Designing an antibody Fv against ribosomal protein uL23

How does an antibody grip a surface that mixes greasy side chains, exposed backbone and positive charge? That is the problem at this site on large ribosomal subunit protein uL23 from Thermus thermophilus. Nonpolar groups need a close fit, while polar groups need partners to replace the water they lose.

Target sequence: MKTAYDVILAPVLSEKAYAGFAEGKYTFWVHPKATKTEIKNAVETAFKVKVVKVNTLHVRGKKKRLGRYLGKRPDRKKAIVQVAPGQKIEALEGLI

Starting Fv: VH: QVQLVQSGAEVKKPGSSVKVSCKASGYRFLIYRLHWVRQAPGQGLEWMGEIFLLLGGADYNQRFKGRVTITADESTSTAYMELSSLRSEDTAVYYCARLVEYYDGEDSIWGQGTLVTVSS VL: DIVMTQTPLSLSVTPGQPASISCRSSQSLDPNSFNNNLHWYLQKPGQSPQLLIYEVSNRASGVPDRFSGSGSGTDFTLKISRVEAEDVGVYYCMQYLQSPYTFGQGTKLEIK

In silico complex, binder last:
């Protein structure tokens, strides 16, 4: 994993994710191989904030049969990132 | 829905630069990776680079690194691709695009294309 | 760079007959069983390309169910169960695993 550009794929834009903004929590789709340390560094570098906690969640893809082959939709990884008190990621706040 | 509208065709001399614009409709411009892809006459598609405004960065195909600059202006929802030191082999149609559907079901879409002709 | 190789480069099909296009990558596109890195585009004559199939096998919005995609690892296939006149154009596979993202050479589909 090289840079924030490679680690952070997109923000998660659900109602639950938006509600977390008030608590300084921001949720991202991240590269499946990204570690918590890489995610912390990526968010701190990209948004100039201090990250105090990272939680990751594995989101399983559904299985799908394609003729004789067993296919599967991609697995995905979420990260919930807690920034330091008093800080916020302004770019994401402006989306709502 | 996102709509991508590009600037008009250009005729350029070798050694000059061209800057193609791509205006996106809607406020989701910030969160999408926007790609630039070109197609020389009668040829296939060639990825030039992308911009991801949320992270303030661009990524380039090394074939073009040093000649291509991709930027964006969030306030106008407009991306730009500038190609410098133009050569005749840069004659192509240049597309901006959202290449793939993103996680929340947003559609892939391509601009209409901008023909850049490089001739003496 | 990951090289994407399509076969055939040109295909002439009688209406109503099936068509099959192969795409091979120079390295595996699903190194951790994440099959989200191979996409297919169609460029109809005089138009911009459009997404046809994403993540190997998922049809994009508005794409008829006669189009299907399959494959894994380095070998991928696009199938059209019954070719129609509106299917003419050039088909491209694209890998989205790593930069620089790369397309196959294209497969031109024509009606006999």
């Amino acid at each position: 994993m090289k840079t924030a550009y490679d680690v952070i794929l997109a923000p998660v834009l659900s109602e639950k994710a938006y509600a977390g903004f008030a608590e300084g929590k921001y949720t991202f789709w991240v590269h499946p191989k990204a570690t918590k340390t890489e995610i912390k560094n990526a968010v701190e570098t990209a948004f100039k904030v201090k990250v105090v906690k990272v939680n990751t969640l594995h989101v399983r893809g559904k299985k799908k049969r394609l003729g004789r082959y067993l296919g599967k939709r991609p697995d995905r990884k979420k990260a919930i990132v807690q920034v330091a008190p008093g800080q916020k990621i302004e770019a994401l706040e402006g989306l709502i | 829905q996102v709509q991508l509208v590009q600037s008009g065709a250009e005729v350029k001399k070798p050694g000059s630069s061209v800057k193609v614009s791509c205006k996106a409709s809607g406020y989701r411009f910030l969160i999408y990776r926007l790609h630039w892809v070109r197609q020389a006459p009668g040829q296939g598609l060639e990825w030039m680079g992308e911009i991801f405004l949320l992270l303030g960065g661009a990524d380039y195909n090394q074939r073009f690194k040093g000649r291509v600059t991709i930027t964006a202006d969030e306030s106008t929802s407009t991306a730009y691709m500038e190609l410098s030191s133009l050569r005749s082999e840069d004659t192509a149609v240049y597309y901006c695009a959202r290449l793939v559907e993103y996680y929340d079901g947003e559609d892939s879409i391509w601009g209409q294309g901008t023909l850049v002709t490089v001739s003496s | 760079d990951i090289v994407m190789t399509q076969t055939p480069l040109s295909l002439s099909v009688t209406p109503g007959q099936p068509a099959s296009i192969s795409c091979r990558s120079s390295q595996s596109l699903d190194p951790n069983s994440f099959n989200n890195n191979l996409h297919w585009y169609l460029q109809k004559p005089g138009q911009s390309p459009q997404l046809l199939i994403y993540e190997v096998s998922n049809r994009a919005s508005g794409v008829p169910d006669r189009f299907s995609g399959s494959g894994s690892g380095t070998d991928f296939t696009l199938k059209i169960s019954r070719v129609e006149a509106e299917d003419v154009g050039v088909y491209y596979c694209m890998q989205y695993l790593q930069s620089p993202y790369t397309f196959g050479q294209g497969t031109k589909l024509e009606i006999k």

Every structure and outcome here is computed, with no experimental confirmation. Numbering is sequential along each chain. Binder residues are marked VH or VL, and all others belong to the target. Each mutant is compared with the parent sequence, the best design so far, and only improvements are carried forward.

Does VH L30->K + VL F34->D enhance predicted binding? No, it is unaltered. In CDR-H1, lysine keeps leucine's contact with target A91, hydrogen-bonds to its backbone and reaches L95. In CDR-L1, aspartate meets target P74, whereas phenylalanine lay against P32.

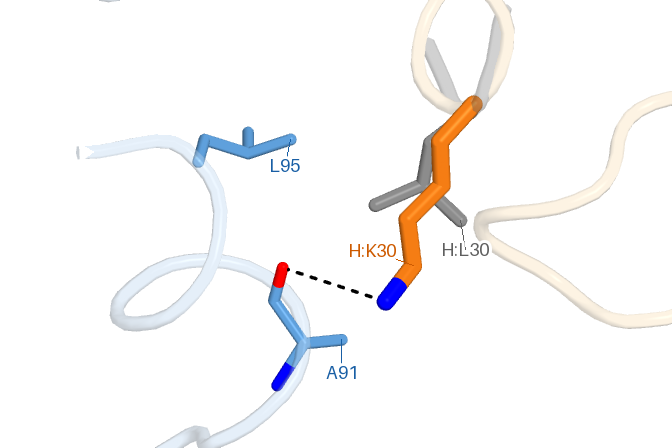
VH L30->K beside target A91 and L95, with the old side chain gray, the new one orange and the target blue. The close-ups each come from a single predicted structure, whose polar contacts are dashed; the text goes by what most predictions agree on, which may be fewer bonds.

How does predicted affinity change with VH F52->I + VH G57->W? It falls. The CDR-H2 phenylalanine rests on target Y5 and L9, and the glycine grazes Y5. The mutant cannot be placed reliably, so lost aromatic packing and crowding by tryptophan are only possible explanations.

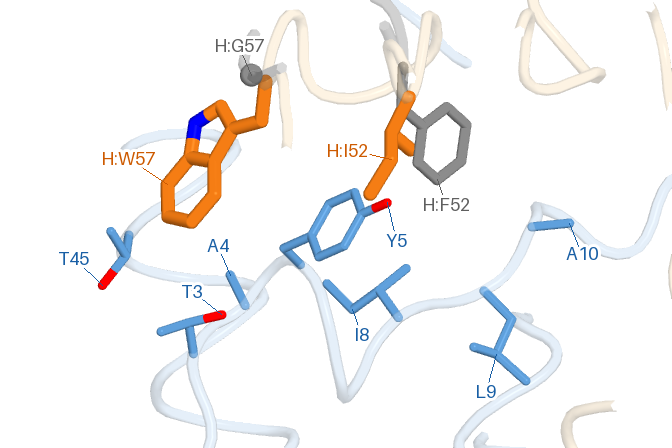
VH F52->I + VH G57->W near target Y5, I8 and L9.

Might VH I31->M + VH A58->T make this a weaker binder? Yes, it is predicted to be weaker. Methionine in CDR-H1 keeps target P11 and L95 but trades L13 for L92, while threonine loses alanine's faint touch on Y5. VH L30 also leaves target A91, so the longer side chain may unsettle the loop.

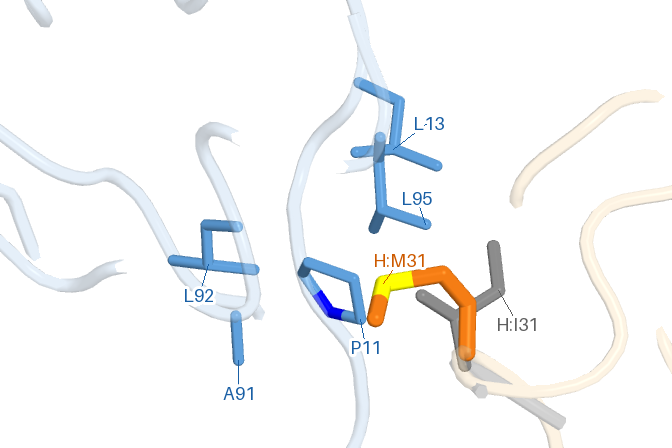
VH I31->M among target P11, L13, L92 and L95.

What is the predicted consequence of VH I31->A + VH A58->T? Improvement. Alanine gives up target L13 but retains P11 and L95, and threonine only brushes Y5. Hydrogen bonds appear from VH E50 to target Y5 and from the VH Y102 backbone to target R76. The previous mutant shares the threonine, so alanine outperforms methionine here, perhaps by letting the loop settle closer. Both mutations enter the parent sequence.

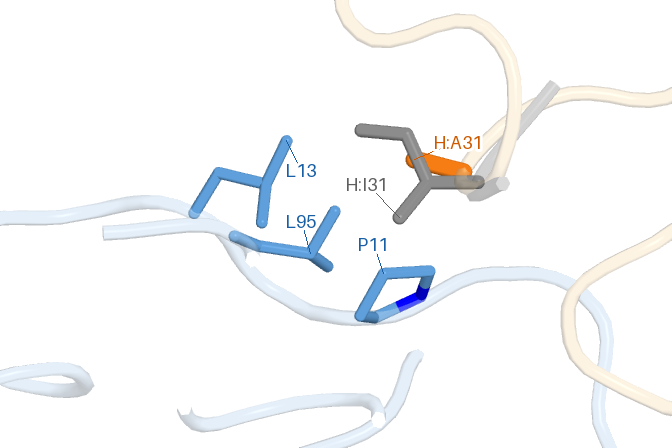
VH I31->A beside target P11, L13 and L95.

Does VH D59->S + VL Y54->E bring stronger binding than the parent sequence? No, modelled binding matches it. Serine lies against target Y5 as aspartate did, suggesting that this contact needs no charge. The framework glutamate only skims target R73, where tyrosine skimmed K64 and R73.

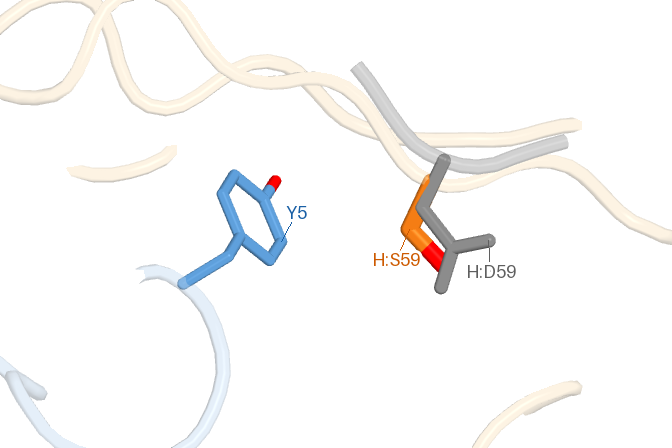
VH D59->S next to target Y5.

Is binding enhanced by VH A31->Q + VH E106->D? No, predicted binding is reduced. Glutamine touches target P11 and L13 instead of P11 and L95, the binder shifts, and VH Y102 loses its backbone bond to target R76. Neither acid at VH 106 makes lasting contact, so the larger, polar glutamine is the likelier cause.

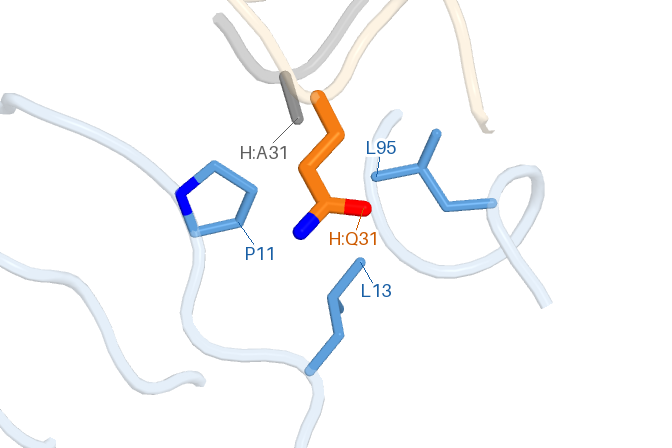
VH A31->Q beside target P11, L13 and L95.

What happens to predicted affinity with VL N32->D + VL F34->Y? It holds steady. Aspartate stays against target K33 but lacks asparagine's hydrogen bond, while tyrosine adds K33 to the old ring's contact with P32. These CDR-L1 changes may offset each other.

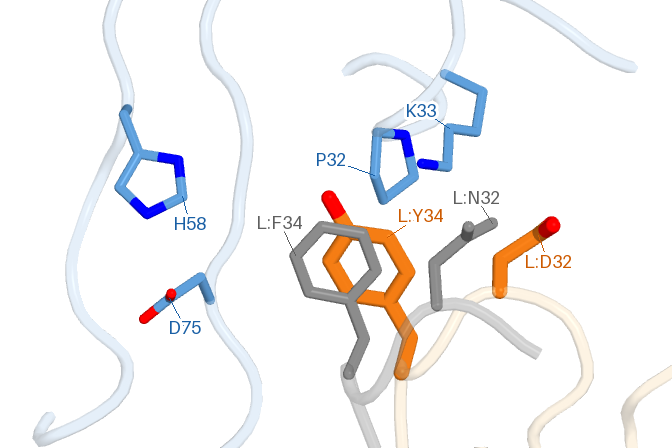
VL N32->D + VL F34->Y near target P32 and K33.

Would VH L30->K + VH G57->A weaken the binder? No, it is predicted to be stronger. Lysine spans target A91 and L95, where leucine in this parent reaches only L95. Alanine turns glycine's glancing touch on target Y5 into proper packing. Since the lysine appeared earlier in a neutral pair, the added methyl group is a plausible contributor, though neither mutation is tested alone. Both are kept.

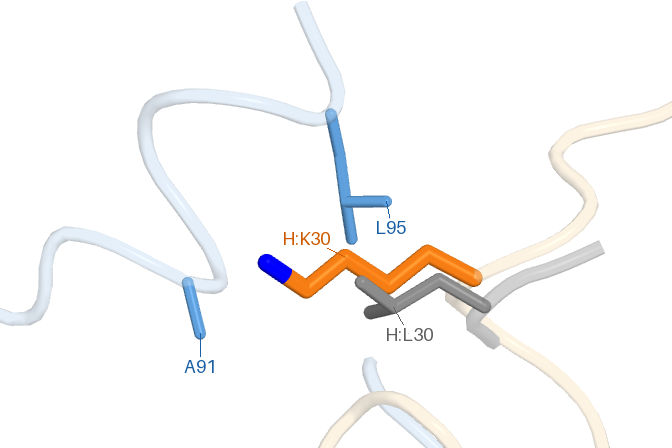
VH L30->K alongside target A91 and L95.

What effect is expected from VH L55->I + VL N58->M? None. Isoleucine keeps target Y5 and F47 and exchanges I8 for A46, preserving a nonpolar fit. In CDR-L2, methionine gives up asparagine's hydrogen bond to target R73 but lies along K64 and R73.

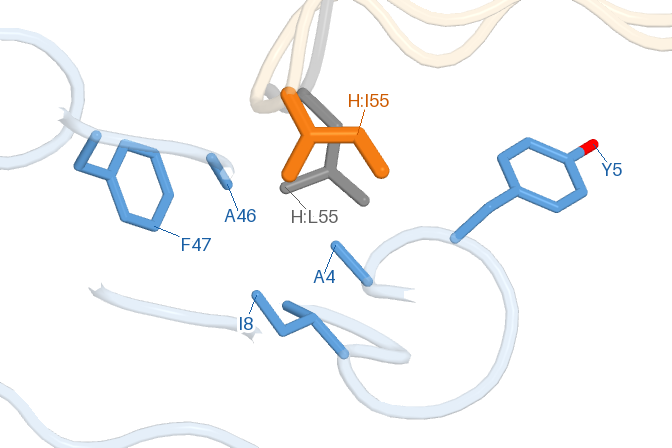
VH L55->I among target Y5, I8, A46 and F47.

Does VL F34->D + VL N35->L bind more strongly than the parent sequence? Yes, slightly, in the prediction. Phenylalanine sat on target P32 and asparagine grazed P74, yet neither replacement holds a contact, and VL E55 loses its salt bridge to target R76. The contacts do not explain the gain. Both mutations are carried forward.

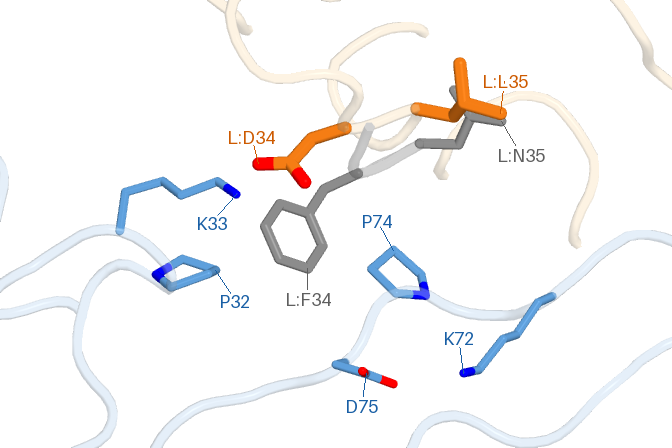
VL F34->D + VL N35->L near target P32, K33 and P74.

Does VH V100->P + VL N32->D enhance binding? No, computed binding is unchanged. Neither valine nor proline at this CDR-H3 position engages the target. Aspartate forms a salt bridge with target K33, which asparagine hardly reached, but such pairs often do little more than repay the cost of shedding water.

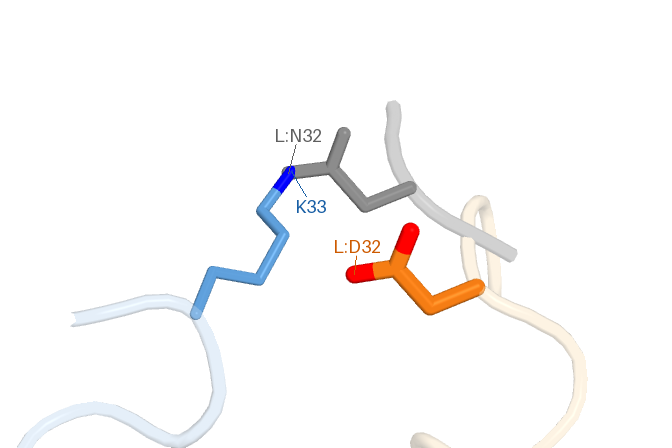
VL N32->D beside target K33.

How does predicted affinity respond to VH K30->M + VH Y103->V? It stays level. Methionine loses lysine's hold on target A91 and only brushes L95. Valine in CDR-H3 keeps tyrosine's contact with target W29 and adds A10, while VH E106 pairs with target R73 and R76, possibly compensating.

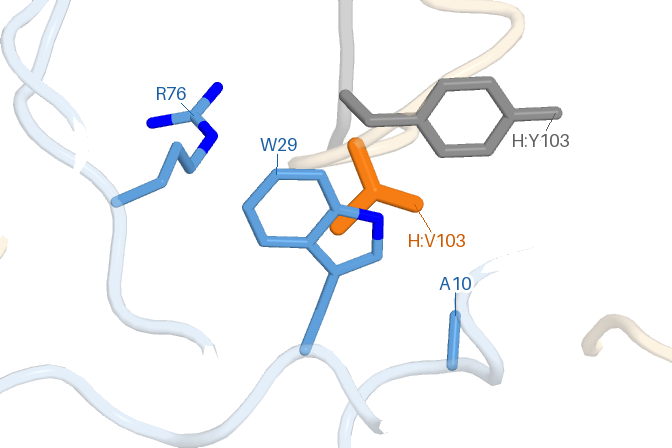
VH Y103->V near target A10, W29 and R76.

Could VH Y103->I + VL E55->W make a weaker binder? Not weaker, just equivalent in the prediction. Isoleucine retains target W29 and bonds through its backbone to R76, and tryptophan rests on P74 as glutamate did. VH 103 apparently needs no aromatic ring.

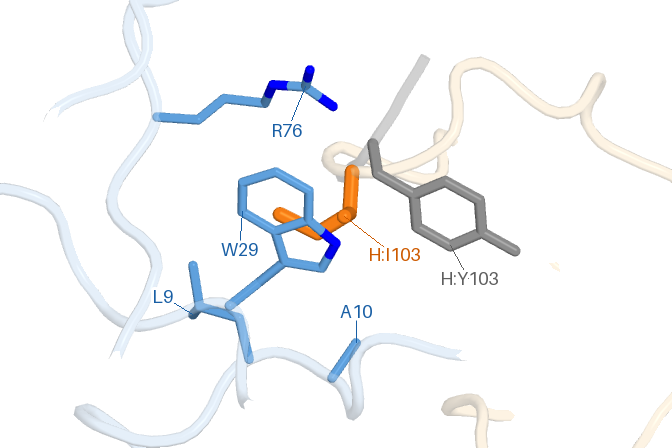
VH Y103->I beside target W29 and R76.

What verdict describes the modelled effect of VH G105->Q + VL Y54->W? None. Glutamine skims target P74 where glycine skimmed R73. Tryptophan replaces tyrosine's hydrogen bond to target R73 with packing, perhaps an even trade, since arginine accepts both polar and aromatic partners.

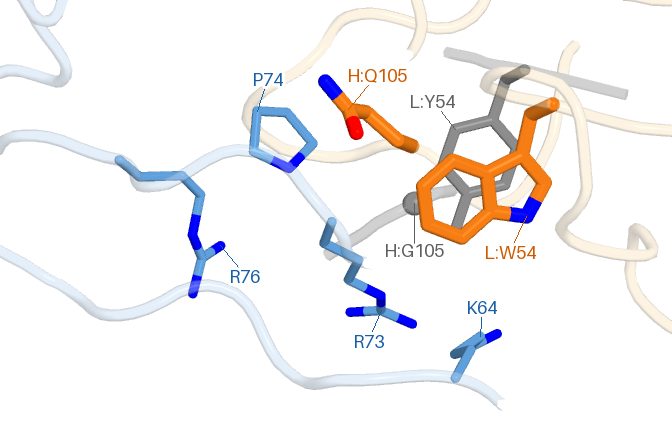
VH G105->Q + VL Y54->W near target R73 and P74.

Does VH Y102->F + VL D34->Q strengthen binding beyond the parent sequence? No, predicted binding is the same. Phenylalanine loses target L9 but keeps the backbone bond to R76 and adds another to R73, neither requiring tyrosine's hydroxyl. Glutamine reaches target K33, where aspartate had no stable partner.

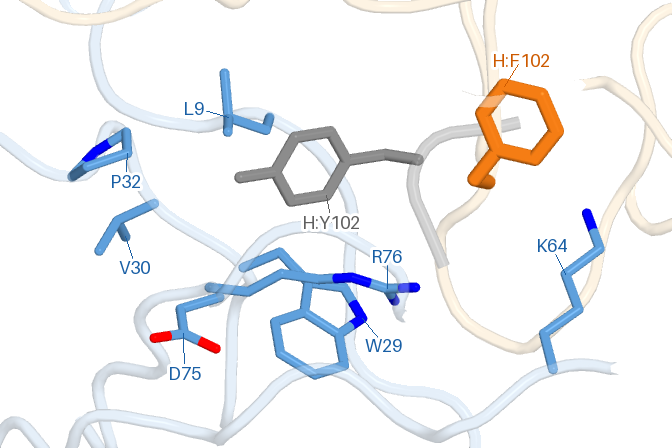
VH Y102->F among target L9, W29 and R76.

Does VL N32->D + VL Y96->D enhance predicted binding? No, it reduces it. Aspartate at VL 32 again turns a faint touch on target K33 into a salt bridge, and neither residue at VL 96 in CDR-L3 holds the target. Because VL N32->D was tolerated in earlier pairs, losing the tyrosine is the likelier cause. It may support neighbouring loops, as VH Y102 loses its bond to target R76.

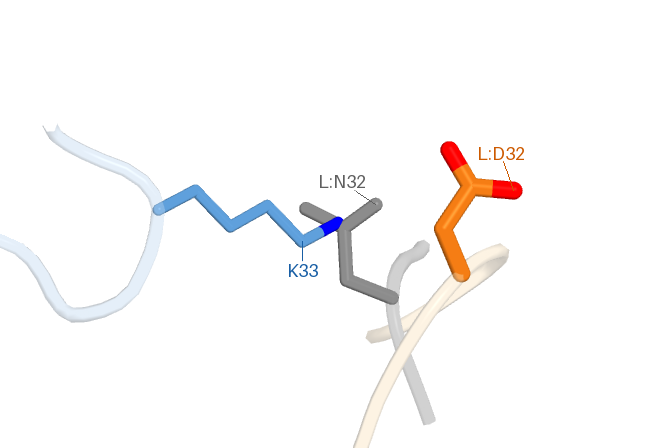
VL N32->D next to target K33.

What change in predicted affinity follows VH L55->G + VH A57->M? It falls sharply. In the parent, leucine covers target Y5, I8 and F47, and alanine sits against Y5. No dependable arrangement emerges for the mutant. Glycine may leave that patch uncovered and methionine may crowd it, but their effects cannot be separated.

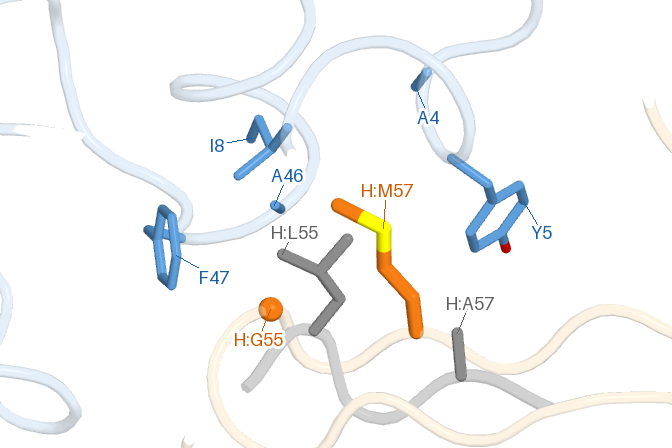
VH L55->G + VH A57->M near target Y5, I8 and F47.

Which design is best overall? It carries VH L30->K + VH I31->A + VH G57->A + VH A58->T + VL F34->D + VL N35->L. It is predicted to bind far better than the start, with moderate confidence in the modelled interface.

Final Fv: VH: QVQLVQSGAEVKKPGSSVKVSCKASGYRFKAYRLHWVRQAPGQGLEWMGEIFLLLGATDYNQRFKGRVTITADESTSTAYMELSSLRSEDTAVYYCARLVEYYDGEDSIWGQGTLVTVSS VL: DIVMTQTPLSLSVTPGQPASISCRSSQSLDPNSDLNNLHWYLQKPGQSPQLLIYEVSNRASGVPDRFSGSGSGTDFTLKISRVEAEDVGVYYCMQYLQSPYTFGQGTKLEIK

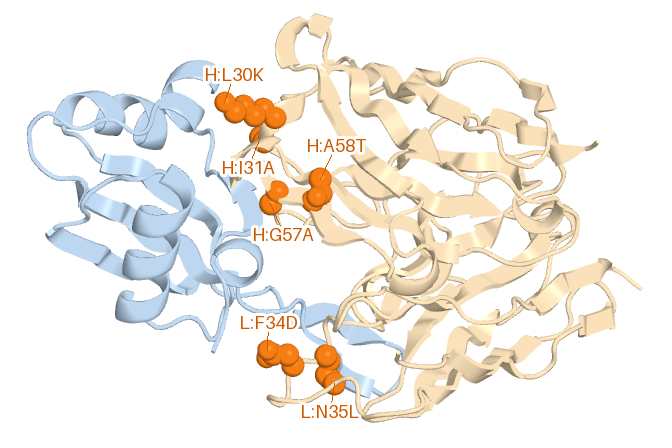
The whole final complex, with the target pale blue, the binder pale orange and side chains that differ from the start as orange spheres.

So what does this target want? The predictions favor a nonpolar CDR-H2, with VH F52, VH L54 and VH L55 covering target Y5, I8, L9, P11, F47 and L92. Polar partners complete the patch: VH R33 bonds to target backbone and VH E50 to target Y5. They also favor small alanines at VH 31 and VH 57, accompanied by lysine at VH 30 along target A91 and L95.

CDR-H3 allows more freedom, accepting either tyrosine or phenylalanine at VH 102 near target R76, and tyrosine, valine or isoleucine at VH 103 against target W29. A salt bridge to target K33 brings no evident benefit. Although the evidence comes from paired mutations, the predictions favor avoiding long side chains at VH 31 and VH 57, preserving the ring at VH 52 and nonpolar bulk at VH 55, and keeping aspartate out of VL 96.